# Reading a nanobody interface through its substitutions

Our target is a phospholipase/carboxylesterase/thioesterase domain-containing protein from Burkholderiales, possibly just one domain of it: MIRFLAQLQSAYDIDPQKTVISGFSQGGILSASVALSAPECVAGFGVLSGRILPELEPHLAGTERLAKLRGFIGHGECDSKLPVTWAQRSDRLLDELGVAHLTRLYPIDHEISAAMQADFLQWLQGVTKAH

Our starting binder is a nanobody of 117 residues: QVQLQESGGGLVQAGGSLRLSCKASGITFSDSVTTWYRQAPGKERELVALILIPGATYTVDSVKGRFTISRDNVQNTVYLEMNNLKPEDTAVYYCNAWSRRTVLFYWGQGTQVTVSS

Both chains are numbered sequentially, without antibody numbering. Every structure and every change in binding here comes from computation, not from measurement.

Let's look at the site, which is largely nonpolar. At the start, the binder's CDR3 lays W98, R100, V103 and F105 across target residues I14, I21, L30, V34, A38 and C41. CDR2 covers the target's S37 and a stretch from R51 to H59. Binder V33 meets target V34, while in the framework L47 touches target Q26 and K64 forms a salt bridge with target E55.

Each design is compared with the best one so far, which we call the template. Substitutions always refer to the binder.

## L52I

We score the L52I variant against the starting template, and its predicted binding is far better. In CDR2, isoleucine sits against target S37 and L56, just as leucine does, and binder L50 gains a contact with target L53. Branching closer to the backbone may settle the loop, though the contacts hardly explain so large a gain. This design becomes the template.

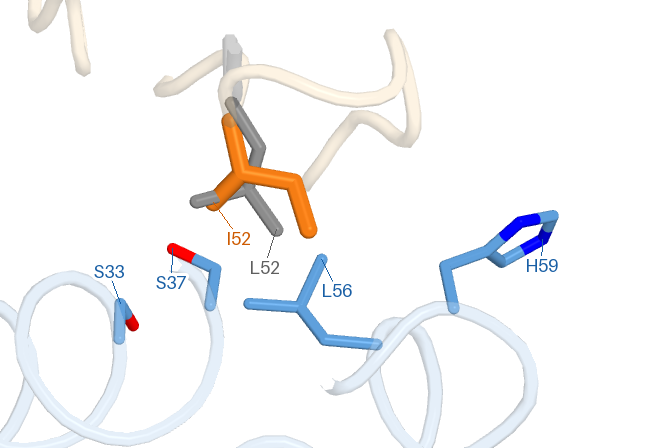
L52I beside target S33, S37, L56 and H59, with the old side chain in gray, the new one in orange and target residues in blue. In every panel, a dashed line is a polar contact in that particular model; the text goes by what most predictions agree on, which may be fewer bonds.

## D31T/A56L

The binder with D31T/A56L is expected to bind much less avidly than the template. D31, in CDR1, has no consistent partner, while A56, in CDR2, rests on target H59. The variant cannot be placed reliably. Leucine may crowd the histidine, but we can't separate the two substitutions. The template stays.

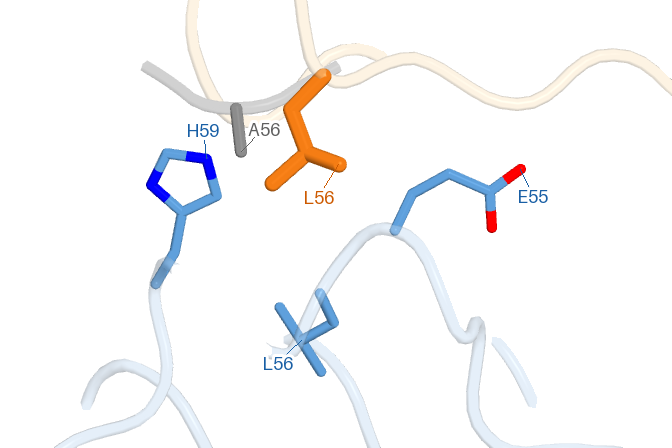
A56L near target E55, L56 and H59.

## L50Y/P54H

If L50Y/P54H is introduced, the prediction is that binding will weaken sharply. Both sit in CDR2, where L50 nestles against target L53 and L56, and P54 grazes S37 and H59. No trustworthy pose emerges with the two larger, more polar side chains. Either could be responsible, and we keep neither.

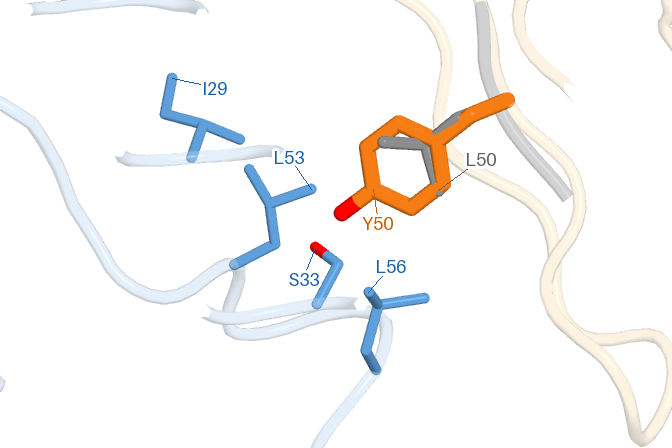
L50Y laid onto the earlier design's pose, with target I29, S33, L53 and L56.

## F105I

On this prediction, F105I makes binding much weaker. The CDR3 phenylalanine lies against target I21 and L30, whereas isoleucine only brushes A6, Q7 and L30. Binder L50 also loses target L53. Isoleucine is still hydrophobic, so what's missing is probably the ring's reach and breadth. F105 stays.

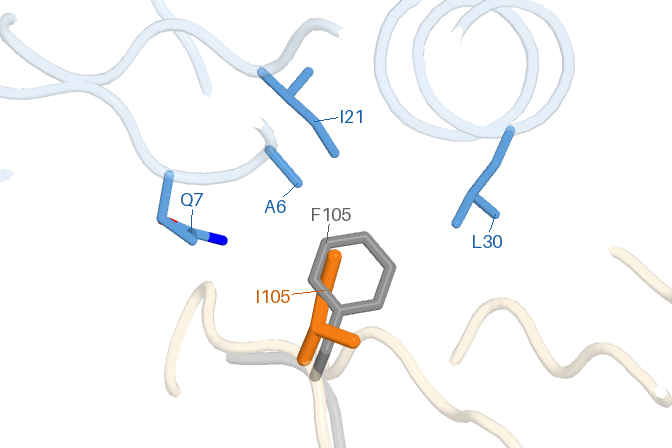
F105I among target A6, Q7, I21 and L30.

## W98F/V103L

Set against the template, W98F/V103L has better predicted binding. Within CDR3, F98 keeps tryptophan's contacts with target V34 and C41 but gives up A38. V103, which in this template only skims target A11, T19 and C41, becomes a leucine that rests on I14, P16 and C41. Binder L50 loses target L53.

The longer side chain at 103 plausibly fills a nonpolar patch, although the credit belongs to the pair. We carry both forward.

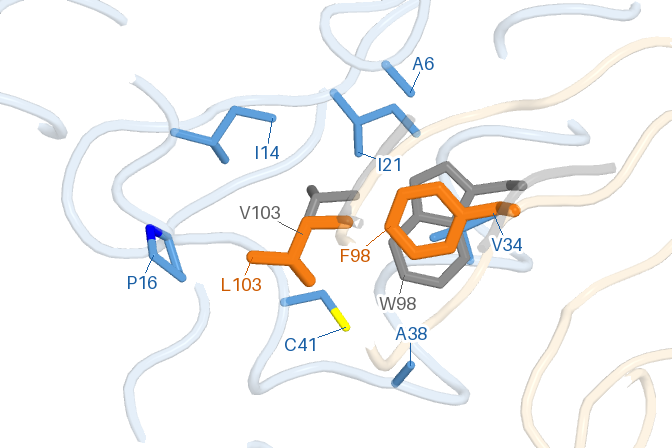
W98F/V103L with target I14, P16, I21, V34, A38 and C41.

## F105I on the new template

With F105I, this binder is predicted to hold the target far less avidly. The ring's contacts with target I21 and L30 give way to glancing ones with L5 and Q9, and binder L50 loses target L56. Seeing the penalty in two backgrounds strengthens the case for phenylalanine, which we retain.

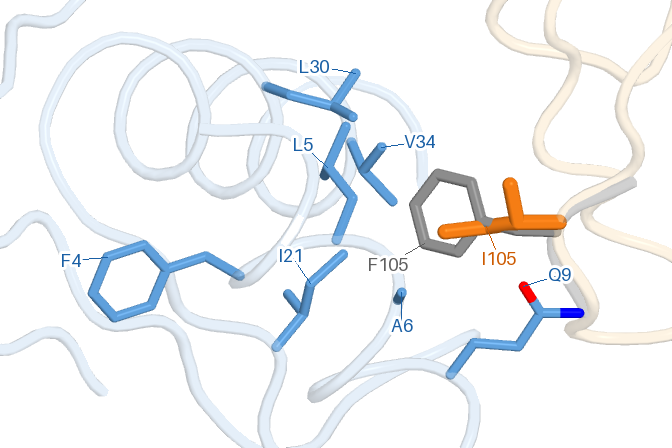
F105I near target L5, Q9, I21 and L30.

## I52Y

Introduce I52Y, and modelled binding falls steeply. I52 now fits against target S37, L56 and H59, but the tyrosine variant has no dependable pose. A space that takes leucine or isoleucine may be too tight for a phenol ring. We keep I52.

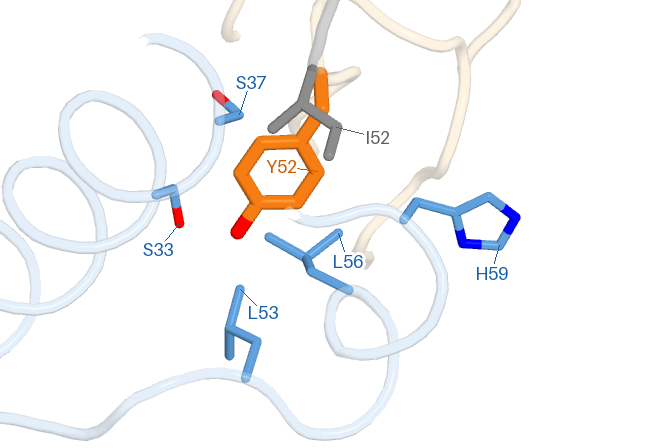
I52Y laid onto the earlier design's pose, with target S37, L56 and H59.

## F98L

F98L, by this calculation, would make binding much weaker. F98 covers target V34 and C41, and with leucine the complex becomes uncertain. Since tryptophan also covers those residues, we can infer that a flat aromatic face suits this surface. The template is unchanged.

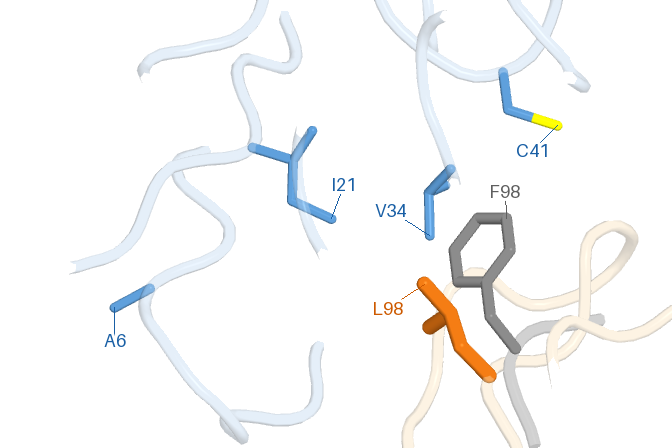
F98L beside target I21, V34 and C41.

## P54G

The P54G variant is compared with the template, and its computed binding is worse. Proline's light touch on target S37 and H59 disappears, although binder L50 regains target L53. Proline restricts the backbone and glycine frees it, so a looser CDR2 may be the cost. P54 remains.

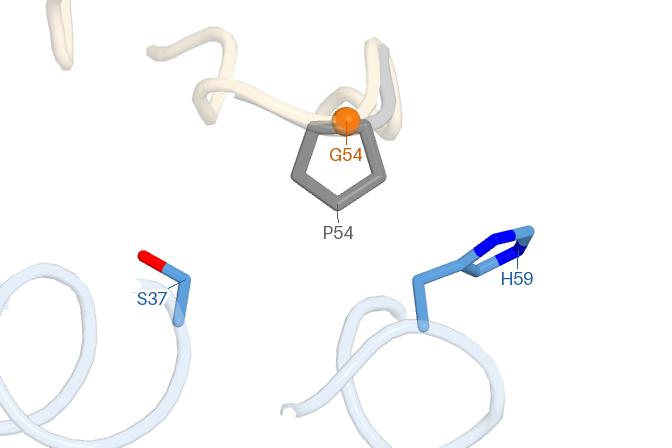
P54G near target S37 and H59.

## F105V

The binder carrying F105V should, by prediction, bind far less avidly. Valine meets target L8 instead of I21 and L30, and neighbouring binder L104 picks up target S10. These new contacts apparently can't replace the ring's, consistent with what we see for isoleucine. We stay with F105.

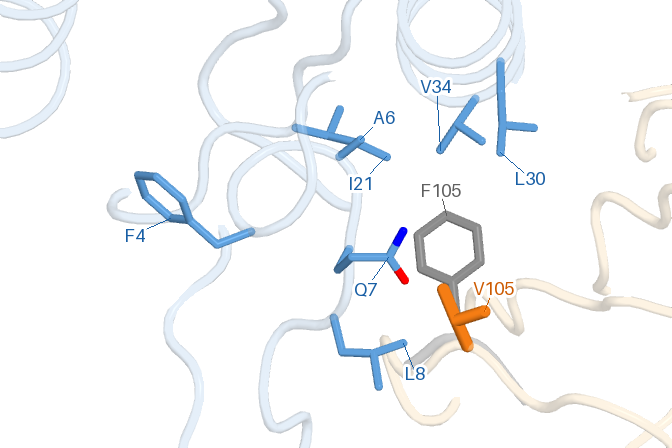
F105V with target L8, I21 and L30.

## I52L/Y58K

If we make I52L/Y58K, binding is predicted to weaken greatly. In CDR2, I52 contacts target S37, L56 and H59, while Y58 hydrogen-bonds to R51 and leans on L53 and E55. The variant finds no convincing pose. It undoes our earlier gain at 52, so we can't single out the lysine, whose charge might attract target E55 or repel R51. Neither substitution is kept.

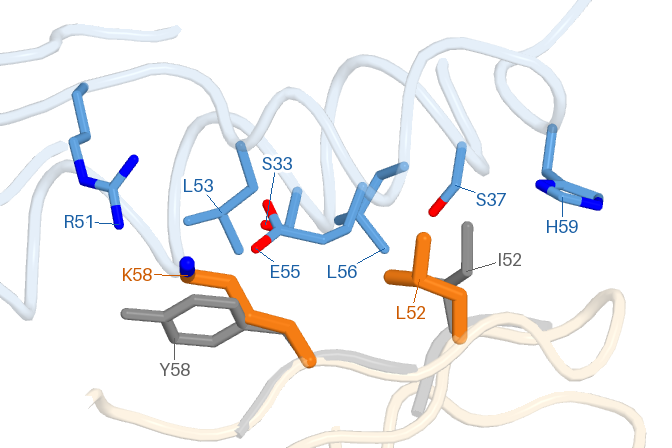
I52L/Y58K laid onto the earlier design's pose, with target S37, R51, L53, E55, L56 and H59.

## Y58V

On this prediction, Y58V would make binding stronger. Valine gives up tyrosine's hydrogen bond to target R51 and its contact with L53, and sits against E55 and L56. The whole pose shifts. Binder L50 and I52 leave target L56, and L47 loses its packing against Q26. In exchange, framework Y37 meets target F4 and L30 and hydrogen-bonds to the backbone of Q26.

A compact nonpolar side chain seems to let the nanobody reseat itself, so a lost hydrogen bond can be outweighed elsewhere. This is our new template.

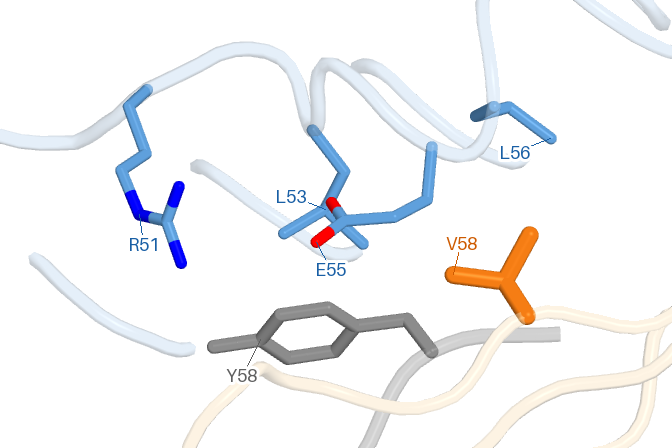
Y58V beside target R51, L53, E55 and L56.

## R100L

Scored against this template, R100L has far worse predicted binding. Both side chains touch target C41, so the direct contact explains little. Elsewhere, binder Y37 loses target F4, F98 trades C41 for I21, and the backbone of L103 loses a hydrogen bond to Q7, while I52 regains L56. Arginine may help hold CDR3 in position, and we keep it.

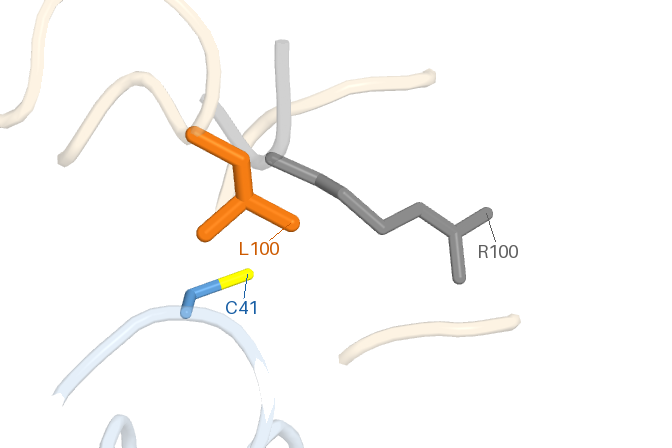
R100L next to target C41.

## T59H

The binder with T59H is expected to bind about as avidly as the template. Either residue at this CDR2 position only grazes target E55, which suggests a peripheral role. A new contact between binder R45 and target F4 brings no clear benefit, so T59 stays.

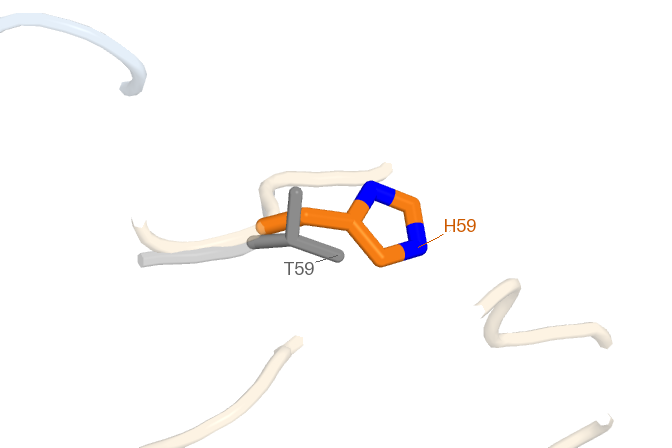
T59H, with no target residue close enough to be drawn.

## V33E/A56S

With V33E/A56S introduced, the model predicts that binding will weaken severely. Binder V33, in CDR1, lies on target V34, and A56 on target H59. The variant yields no reliable pose. Burying a carboxylate against valine would be costly, but the serine may contribute too. We discard the pair.

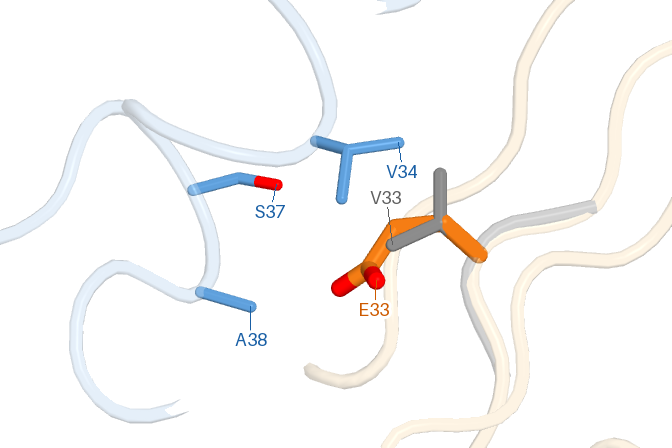
V33E laid onto the earlier design's pose, with target V34, S37 and A38.

## F98I/L103T

The calculation says F98I/L103T would make binding much weaker. I98 still reaches target V34 and C41. T103 keeps P16 and C41 but loses I14, along with backbone hydrogen bonds to Q7 and Q9. The pose moves: binder L47 and L50 gain target L30 and I52 regains L56, while Y37 loses F4 and Q26, and E46 loses Q26. Reduced nonpolar bulk in CDR3 is a likely cause, though we can't apportion it. The template stands.

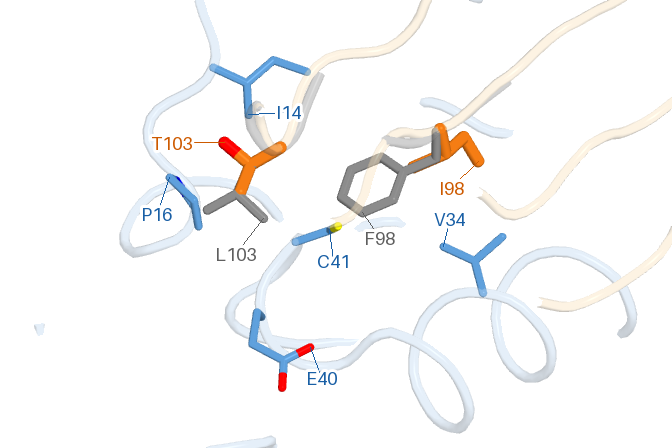
F98I/L103T with the old binder laid onto the new pose, showing target I14, P16, V34 and C41.

## L103F

We score L103F against the template, and predicted binding is worse. Phenylalanine retains target I14, P16 and C41, but the backbone hydrogen bonds to Q7 and Q9 vanish, as does binder R100's contact with C41. The ring may be bulky enough to displace the loop. We keep leucine.

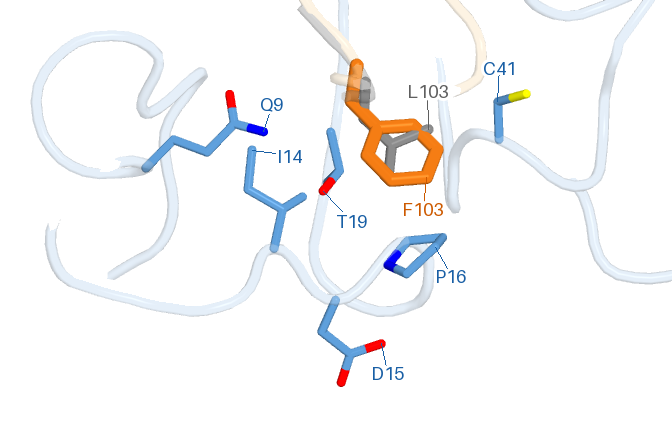
L103F among target Q9, I14, P16 and C41.

## The resulting design

The best design carries L52I/Y58V/W98F/V103L. Its predicted binding is far better than the starting nanobody's, and its interface is modelled with confidence.

Here is its sequence: QVQLQESGGGLVQAGGSLRLSCKASGITFSDSVTTWYRQAPGKERELVALIIIPGATVTVDSVKGRFTISRDNVQNTVYLEMNNLKPEDTAVYYCNAFSRRTLLFYWGQGTQVTVSS

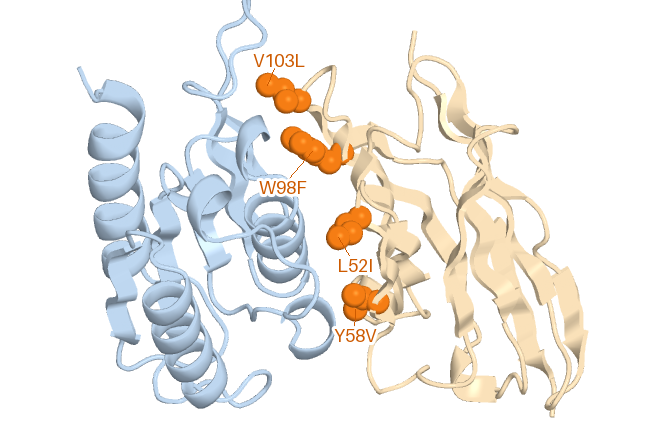
The whole final complex, with the target in pale blue, the binder in pale orange and side chains that differ from the start as orange spheres.

## What this target wants

The predictions favor nonpolar side chains of carefully matched size. In CDR3, that means aromatic rings at 98, over target V34 and C41, and at 105, over I21 and L30. At 103 they favor leucine, which reaches target I14, P16 and C41 while its backbone bonds to Q7 and Q9. Arginine is preferred to leucine at 100.

In CDR2, they favor isoleucine at 52 against target S37, proline at 54, and compact valine at 58 against E55 and L56. The framework contributes too, with Y37 and W107 on target F4, and Y37, E46 and L47 at Q26. V33, L50 and A56 are sensible to keep, though each is changed only alongside another position.

The predictions argue against aliphatic replacements for the CDR3 phenylalanines, bulky rings at 52 or 103, and glycine at 54. More tentatively, they discourage placing a charge against target V34.